Reshaping an antibody against a bacterial nuclear transport factor 2 family protein

The surface this antibody covered in its starting model was a helix and a neighbouring strand and loop on a bacterial protein of the nuclear transport factor 2 family. Aromatic and aliphatic side chains filled the middle of the patch, with charged ones around the rim. Every structure and binding outcome here was computed, and none was measured.

Target sequence: MILRDWVNSLFAAIDRQDAAAFAAFLAEDARFAFGNLPAVAGRDAIREFVAGFFASIRAVSHSVPDAWQSGDALTCRGEVTYTRHDGSTLTVPFANVLLMAGDRVRDYRIYADTSALYAAQ

Starting antibody variable domains: VH: EVKLVESGGGLVQPGGSLRLACATSGFTYGGLASSWVRQPPGKALEWLGFIRNKQNDETTEYSASVKGRFTISRDNSQSSLYLQMNTLRAEDSATYYCARRVWIGMQTTEYWGQGTLVTVSA VL: DIVMTQSPSSLAVSAGEKVTMNCKSSQSLSPSEDVVQYLAWYQQKPGQSPKLLIYWALLRASGVPDRFTGSGSGTDFALTISSVQAEDLAVYYCKQSYKKSTFGGGTKLEIK

Predicted structure:
Amino acid sequence: MILRDWVNSLFAAIDRQDAAAFAAFLAEDARFAFGNLPAVAGRDAIREFVAGFFASIRAVSHSVPDAWQSGDALTCRGEVTYTRHDGSTLTVPFANVLLMAGDRVRDYRIYADTSALYAAQ
Amino acid sequence: EVKLVESGGGLVQPGGSLRLACATSGFTYGGLASSWVRQPPGKALEWLGFIRNKQNDETTEYSASVKGRFTISRDNSQSSLYLQMNTLRAEDSATYYCARRVWIGMQTTEYWGQGTLVTVSA
Amino acid sequence: DIVMTQSPSSLAVSAGEKVTMNCKSSQSLSPSEDVVQYLAWYQQKPGQSPKLLIYWALLRASGVPDRFTGSGSGTDFALTISSVQAEDLAVYYCKQSYKKSTFGGGTKLEIK
């Protein structure tokens, strides 16, 4: 599979908020780390975590102009736009570093500052 | 403001049935799982089971103490959570709470109702 | 089922003191000590419903004051209150959610 097609498929699953389709990209024993949160371990646990996040927003949309792969490391970057349930939006830059095991992701790391998504005092 | 209110508690004979409801008002998005928890007077909390959110196909799990006798369900609007209790025993006497865990940004919180008392007595 | 054991069963301290209470599980609450630990802490004040304080062993729930800190991994967990206030009079429960959830027996905190 061509790298761009694989990346587009991944973010298509994310952008339609399909936690099951997203989880199908993961190894059974995958780890998932969002920003400074501790890593969630295991495909089923990651699906549950991601489903909870999807429920907290109305919509998500990624623009991913850049992607690279070197060995088992896949890196991509771009911008993500979140639509809150009140209709307002937040757009931030992001990068992902994905460590692959065959055609599955074994370590999924997200680098993005989403502190303003549900701004705390 | 999110509020959960349990109802349907009362006095019931052993072997009887009772249906508890948990009404949610002021609902926020980001729900994870909704749970039923009970507490006999003066005793510790006991988890009974939960129902997952729609994104996780609303699957259920139950504690061994109630599996096969209790059923958790939710209505179409997700504004009400139910606990159907069958084959009730004296040891089921307790205050019954509903709880709902939600994401608020990258944090979570959990809303609890005030509880409804169930007494199983001949 | 995973058995949760809390200690001490009760304790009394003066306002302003630091308190640590413990929770031990009969098996690990995660696949590894460096990932999410499925341990939560709850506060139940007299006559009230429980309130979530700490989730994933370490993280404060929304609206919980900084004086509450969770720690631990694997099978050994602690809740620390850095400067106890009169309003902290409660029973504190730990709960695991790694498997079918179970609560500990509780630790009753009294303020002298």
């Amino acid at each position: 599979m061509i790298l761009r097609d694989w990346v587009n498929s991944l973010f298509a699953a994310i952008d339609r908020q399909d936690a099951a389709a997203f989880a199908a990209f993961l190894a059974e024993d995958a780890r998932f780390a969002f920003g400074n949160l501790p890593a969630v371990a295991g495909r089923d646990a990651i699906r549950e975590f991601v489903a909870g996040f999807f429920a907290s927003i109305r919509a998500v949309s990624h623009s991913v102009p850049d992607a690279w792969q070197s060995g088992d490391a896949l890196t991509c970057r771009g911008e993500v736009t979140y639509t809150r349930h009140d209709g307002s939006t937040l757009t931030v830059p992001f990068a992902n570093v994905l460590l692959m095991a065959g055609d599955r992701v074994r370590d999924y790391r997200i680098y993005a500052d989403t502190s303003a998504l549900y701004a705390a005092q | 403001e999110v509020k959960l209110v349990e109802s349907g508690g009362g006095l019931v004979q052993p072997g009887g049935s009772l249906r508890l409801a948990c009404a949610t008002s002021g609902f926020t998005y980001g729900g994870l799982a909704s749970s039923w928890v009970r507490q006999p007077p003066g005793k510790a909390l006991e988890w009974l089971g939960f129902i997952r959110n729609k994104q996780n196909d609303e699957t259920t799990e139950y504690s061994a103490s109630v599996k096969g006798r209790f059923t958790i369900s939710r209505d179409n609007s997700q504004s009400s959570l139910y606990l159907q209790m069958n084959t009730l025993r004296a040891e089921d006497s307790a205050t019954y709470y509903c709880a709902r865990r939600v994401w608020i940004g990258m944090q979570t919180t959990e809303y609890w109702g005030q509880g409804t008392l169930v007494t199983v007595s001949a | 089922d995973i058995v949760m054991t809390q200690s001490p069963s009760s304790l009394a301290v003066s306002a302003g003191e630091k308190v640590t209470m413990n929770c031990k599980s009969s098996q690990s609450l995660s696949p590894s000590e460096d990932v999410v630990q499925y341990l939560a802490w709850y506060q139940q004040k007299p006559g009230q419903s429980p309130k979530l304080l700490i989730y994933w062993a370490l993280l404060r729930a929304s609206g919980v004051p900084d004086r509450f800190t969770g720690s631990g991994s694997g099978t050994d967990f602690a809740l620390t209150i850095s400067s106890v206030q009169a309003e902290d009079l409660a029973v504190y429960y730990c709960k695991q959610s790694y498997k079918k959830s179970t609560f500990g027996g509780g630790t009753k905190l009294e303020i002298k």

HC and LC mark the antibody's heavy and light chains, each numbered sequentially, and residues without those labels belong to the target. Initially, HC W103 and HC M106 in CDR-H3 lay against the hydrophobic middle, while CDR-H2 formed salt bridges with R47 and E48. CDR-L1 ran along P38 to A41 and paired LC D34 with R31. Each trial modified the incumbent, meaning the best design so far.

With LC L59M in place, the incumbent was matched as a predicted binder. Leucine at this CDR-L2 position only grazed L37 and P38, and methionine did the same. Exchanging similar hydrophobic side chains at the fringe apparently mattered little, and the starting design stayed.

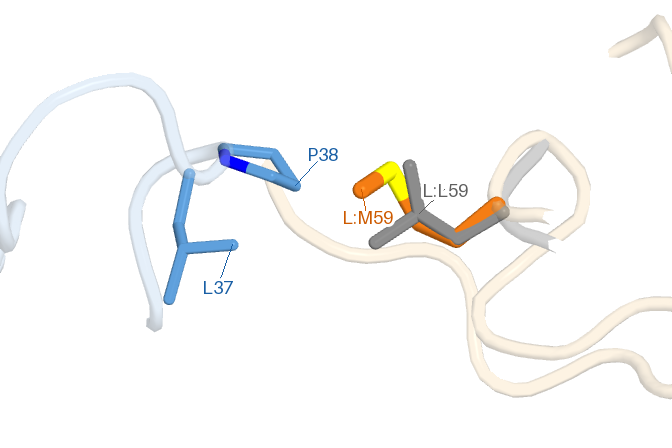
LC L59M beside target L37 and P38, with the old side chain gray, the new one orange and target residues blue. Dashes in these pictures mark polar contacts in a single prediction; a bond that most other predictions lack is treated as absent in the text.

Following HC Y29L and LC Y38Q/L59I, predicted binding was sharply reduced. HC L29 still rested on H85, but LC Q38 lost the tyrosine's faint contact with V40, and LC I59 no longer reached the target steadily. New CDR-H2 hydrogen bonds to R47 and the A51 backbone did not compensate. The two aromatic rings may have supported their loops, though these modest contact changes did not explain so large a drop.

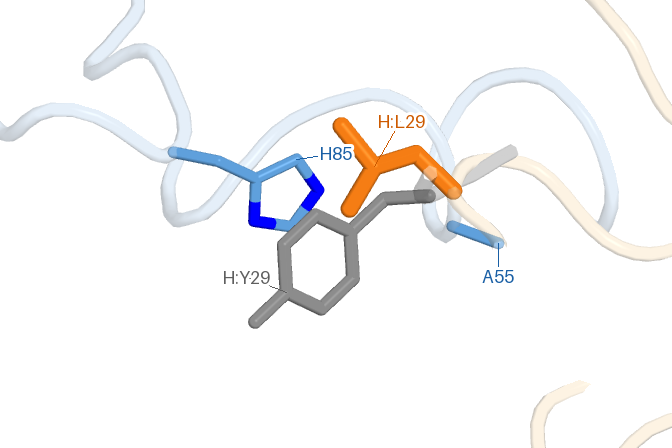
HC Y29L with target A55 and H85.

Consider HC N56I with LC S32Q/V35I. Relative to the incumbent, predicted affinity was neither raised nor lowered. HC I56 spread across R47, E48 and A51, where asparagine had packed only on E48. LC I35 kept the valine's partners, R31, A39 and A41, and LC position 32 still just brushed R31. Elsewhere HC Y29 gained Y118 while HC M106 lost L37, so gains and losses may have cancelled.

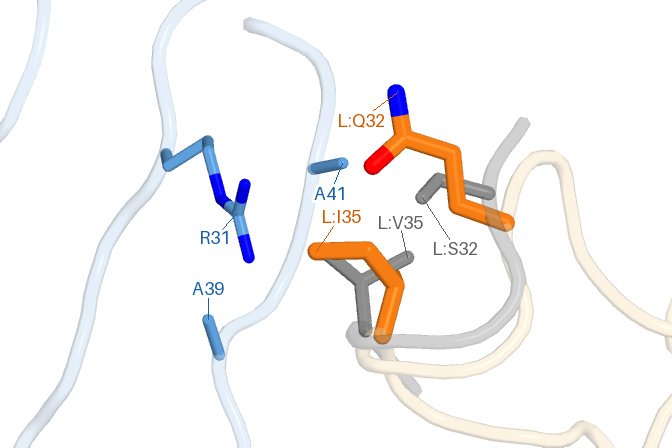
LC S32Q/V35I near target R31, A39 and A41.

When HC Y29R/L32H/R52I went in, the incumbent remained the better predicted binder by far. HC R29 only skimmed A55 and H85, HC H32 gave up the leucine's packing on G52, and HC I52 could not keep the salt bridge to E48. The pose shifted, bringing HC K54 near the similarly charged R47 and taking LC V35 off R31. Any of the three substitutions could have started that rearrangement.

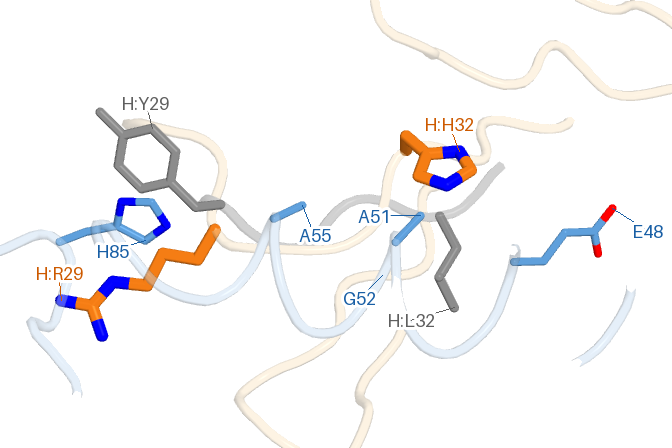
HC Y29R/L32H with target E48, A51, G52, A55 and H85.

Following LC S30G, predicted binding was enhanced, and this variant became the incumbent. Neither serine nor glycine at this CDR-L1 position made steady contact with the target, but LC W56 in CDR-L2 gained packing on V40. Glycine permits backbone angles that other residues resist, so it may have helped the light chain settle against the target loop.

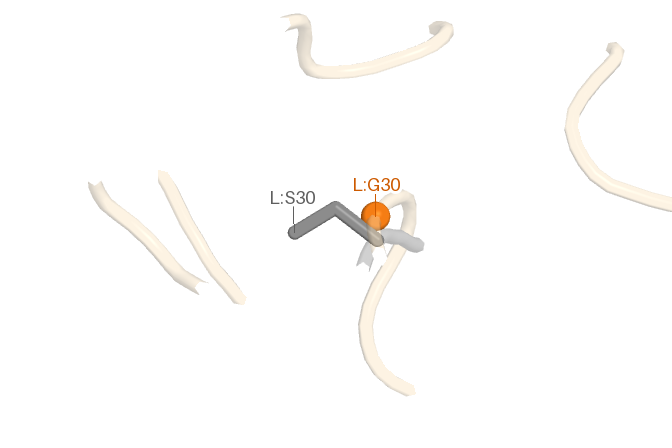
LC S30G, with no target residue close enough to draw.

Consider HC T28S/G30E/R52L. Predicted affinity stayed about level with the incumbent's. HC position 28 remained marginal to H85, HC E30 lost the glycine's backbone hydrogen bond to A55, and HC L52 reduced the E48 salt bridge to a light touch. In exchange, HC Y29 packed on A55, HC L32 packed on E48, and HC Q55 hydrogen-bonded to the Q17 backbone. Both lost interactions therefore seemed replaceable.

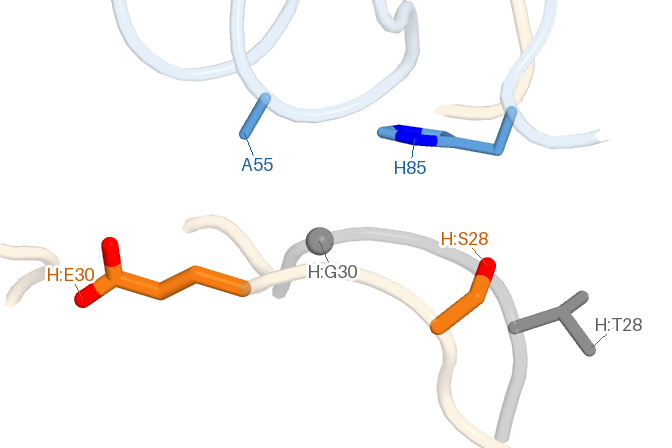
HC T28S/G30E near target A55 and H85.

Against HC I104L/M106S with LC S32V, the incumbent was much the stronger predicted binder. HC L104 loosened the isoleucine's hold on Y118, HC S106 lost the methionine's contact with F34, and LC V32 could not make the serine's hydrogen bond to R31. HC W103 also traded G52 for F53, and LC W56 left V40. A small polar serine is a poor filler for a hydrophobic hollow, which made it a plausible culprit, although it was not tested alone.

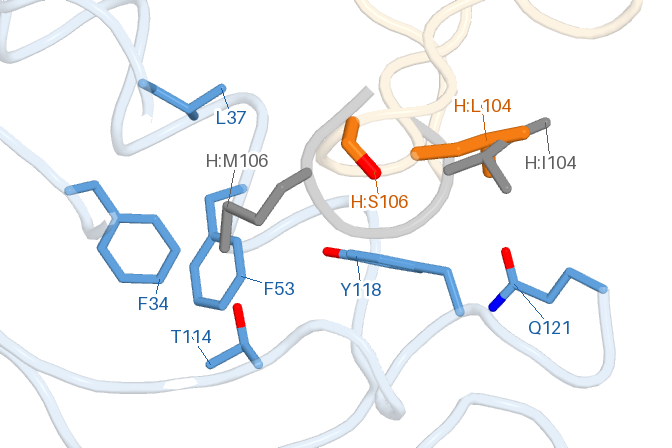
HC I104L/M106S among target F34, L37, F53, T114, Y118 and Q121.

Following HC R52Q/M106L, predicted binding improved, and both substitutions were carried forward. HC Q52 only lightly touched E48, giving up the salt bridge. HC L106 packed on F34, L37 and F53, whereas the incumbent's methionine had packed only on F34. Branched and less flexible, leucine may have fitted that hollow more steadily, but the credit belonged to the pair.

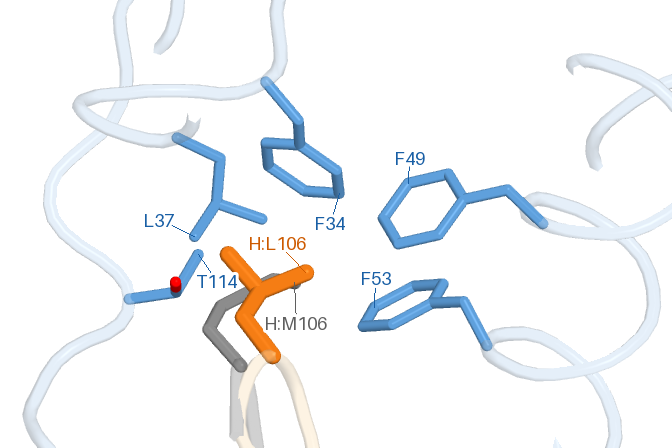
HC M106L among target F34, L37, F49, F53 and T114.

Consider HC G30N/T109V. Relative to the new incumbent, predicted affinity was essentially unchanged. HC position 109 made no steady target contact as either residue. HC N30 dropped the backbone hydrogen bond to A55, again suggesting that this bond contributed little.

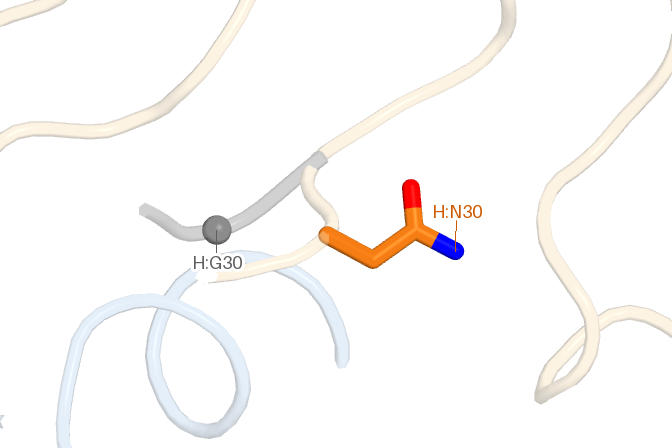
HC G30N, with the old binder laid onto the new pose and no target residue near enough to draw.

With HC G30N/N56L/T108I, the incumbent was equalled in predicted binding and kept its place. HC L56 turned the asparagine's glancing contacts with R47, E48 and A51 into real packing, plausibly because long charged side chains have nonpolar stems. HC Q55 gained hydrogen bonds to the Q17 and A19 backbones, and HC Y29 settled on A55. HC N30 again lost the A55 hydrogen bond, and HC position 108 stayed clear of the target. The added contacts brought no net gain.

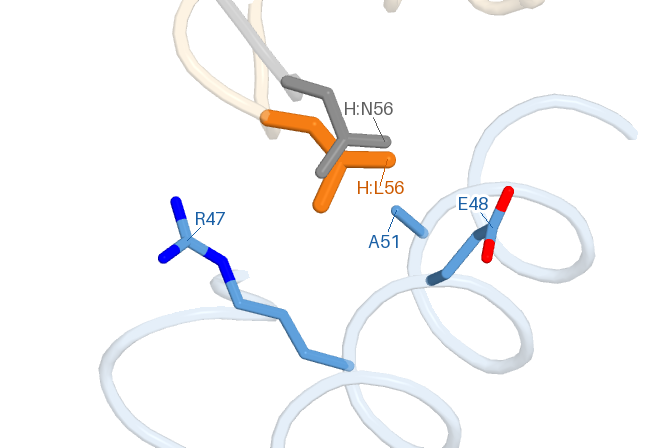
HC N56L against target R47, E48 and A51.

Following LC E33P, predicted binding was unaltered. Neither residue touched the target steadily. CDR-L1 apparently tolerated both the lost charge and proline's rigid backbone here, but the substitution was not kept.

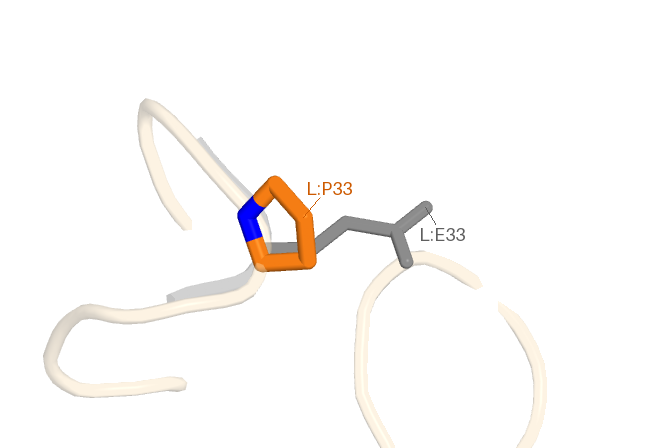
LC E33P, with no target residue within drawing range.

Consider HC N56T/G105D with LC V35I. Predicted affinity fell far below the incumbent's. HC T56 was as marginal as asparagine, and LC I35 preserved the valine's contacts. HC G105 had sat lightly against F53, S56, L117 and Y118, but aspartate packed on Y118 alone, while HC I104 lost Y118 and HC L106 lost L37. The backbone hydrogen bond from HC Q55 to R47 also disappeared. A charged side chain in this tight, largely nonpolar spot probably disturbed CDR-H3.

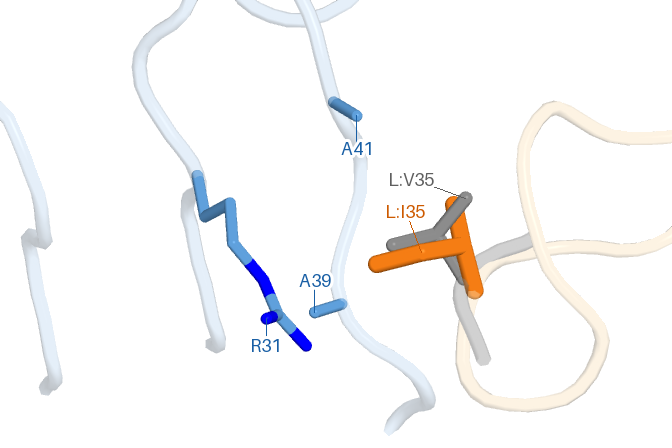
LC V35I with target R31, A39 and A41.

When HC G105D and LC L59N were combined, the incumbent stayed far ahead in predicted binding. HC D105 again packed on Y118, and HC I104 and HC L106 again lost Y118 and L37 respectively, though HC L106 now reached Y118. LC N59 brushed only P38, and LC W56 came off L37. The same damage in two different combinations pointed toward the aspartate, without isolating it.

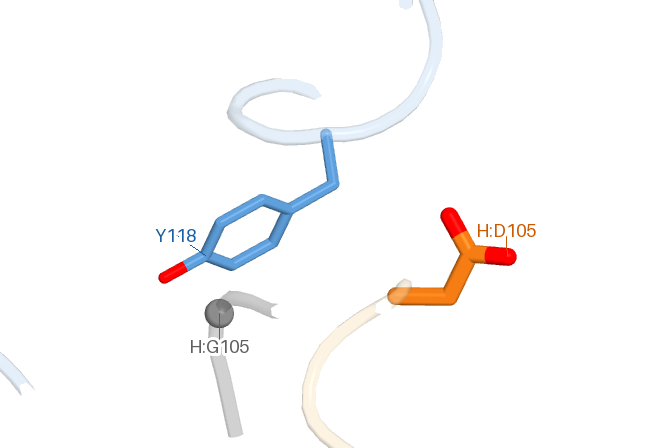
HC G105D beside target Y118, with the old binder laid onto the new pose.

Following HC G30H and LC D34S, predicted binding was greatly reduced, and the antibody could not be placed reliably, so its new contacts were unknown. The original residues had supplied the A55 backbone hydrogen bond and the R31 salt bridge. Since variants with glutamate or asparagine at HC position 30 had held level, losing the salt bridge was the likelier cause, though histidine's bulk could not be excluded.

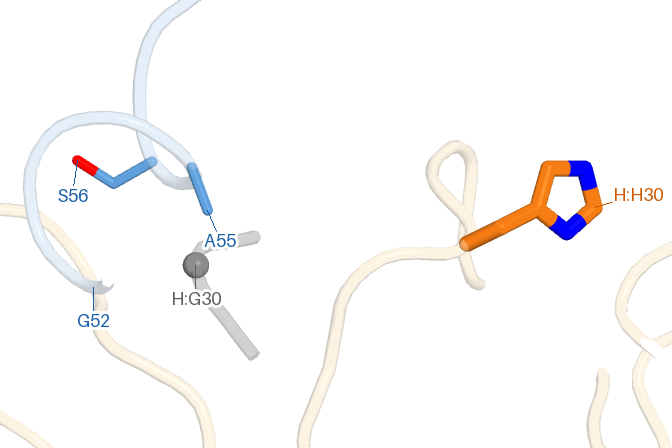
HC G30H near target G52, A55 and S56, with the variant laid onto the earlier design's pose.

Consider HC Q55N. Predicted affinity was comparable to the incumbent's, so glutamine stayed. The shorter amide lost the packing on A51 but retained the hydrogen bond to R47. That bond used the antibody's backbone, which may explain why side-chain length mattered so little.

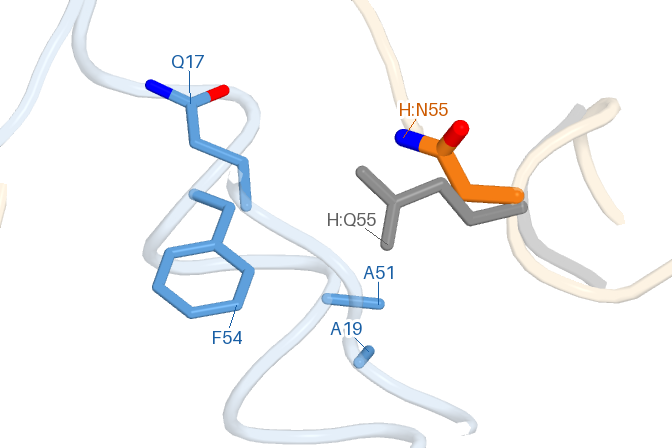
HC Q55N with target Q17, A19, A51 and F54.

With HC N56L and LC E33P/K100G, the incumbent was outperformed as a predicted binder, and all three substitutions were adopted. HC L56 once more packed on R47, E48 and A51, and HC Q55 bonded to the Q17 and A19 backbones. Neither light-chain position contacted the target steadily, before or after. The same heavy-chain gains had appeared in an earlier tie, and the proline alone had been neutral, so LC G100 in CDR-L3 or the combination may have made the difference. Contacts did not settle it.

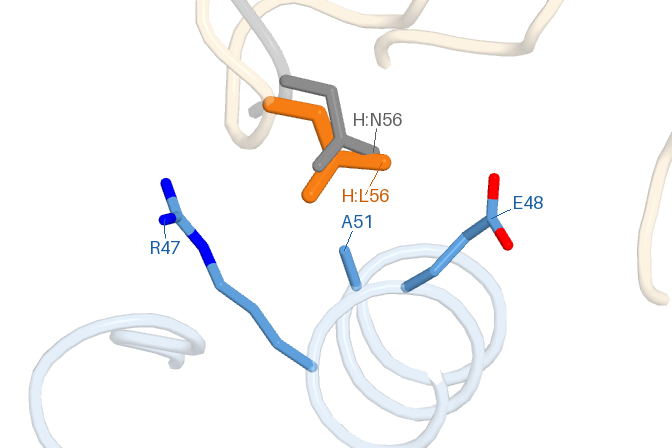
HC N56L alongside target R47, E48 and A51.

Following LC V35P, predicted binding dropped steeply. Valine had packed on R31, A39 and A41, while proline kept only A41. LC S32 lost its hydrogen bond to R31, LC D34 lost its salt bridge, and HC Q55 released A19. Proline probably bent CDR-L1 away from R31, at a position where isoleucine had preserved the packing.

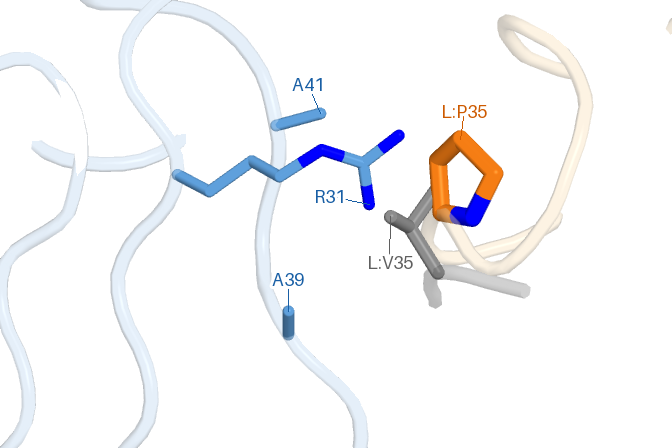
LC V35P with target R31, A39 and A41.

The best design overall carried HC R52Q/N56L/M106L and LC S30G/E33P/K100G. It was predicted to bind far better than the start, with a confidently modelled interface.

Final design: VH: EVKLVESGGGLVQPGGSLRLACATSGFTYGGLASSWVRQPPGKALEWLGFIQNKQLDETTEYSASVKGRFTISRDNSQSSLYLQMNTLRAEDSATYYCARRVWIGLQTTEYWGQGTLVTVSA VL: DIVMTQSPSSLAVSAGEKVTMNCKSSQSLGPSPDVVQYLAWYQQKPGQSPKLLIYWALLRASGVPDRFTGSGSGTDFALTISSVQAEDLAVYYCKQSYKGSTFGGGTKLEIK

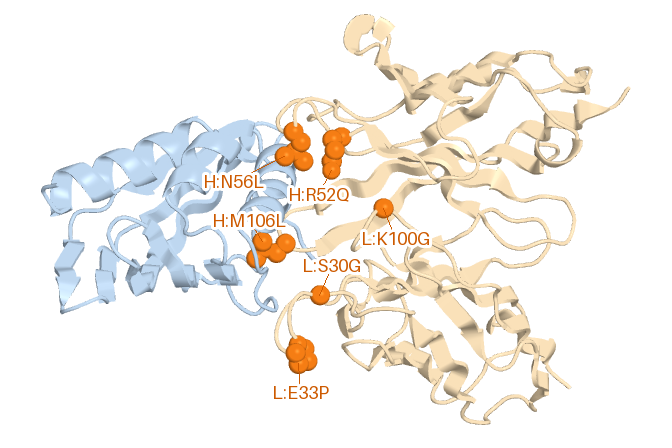
The whole final complex, with the target pale blue, the binder pale orange and side chains that differ from the start as orange spheres.

The predictions favored a hydrophobic centre supplied by CDR-H3, with tryptophan at HC 103 on F49 and G52, isoleucine at HC 104 on Y118, and leucine at HC 106 against F34, L37 and F53. Glycine at HC 105 fitted between them and hydrogen-bonded to S56 through its backbone. Along the helix, the best model placed leucine at HC 56 across R47, E48 and A51, and aspartate at HC 57 against R47. A neutral glutamine at HC 52 sufficed for E48, forming a hydrogen bond in the final model.

On the light chain, the predictions favored surrounding R31 with LC S32, LC D34 and a branched hydrophobic residue at LC 35, with glycine at LC 30 nearby. LC V36 and LC W56 covered the loop around P38 and V40. The clearest thing to avoid was proline at LC 35. On the weaker evidence of combined substitutions, the predictions also disfavored aspartate at HC 105, serine at HC 106, removing the charge at LC 34, and replacing the tyrosines at HC 29 and LC 38.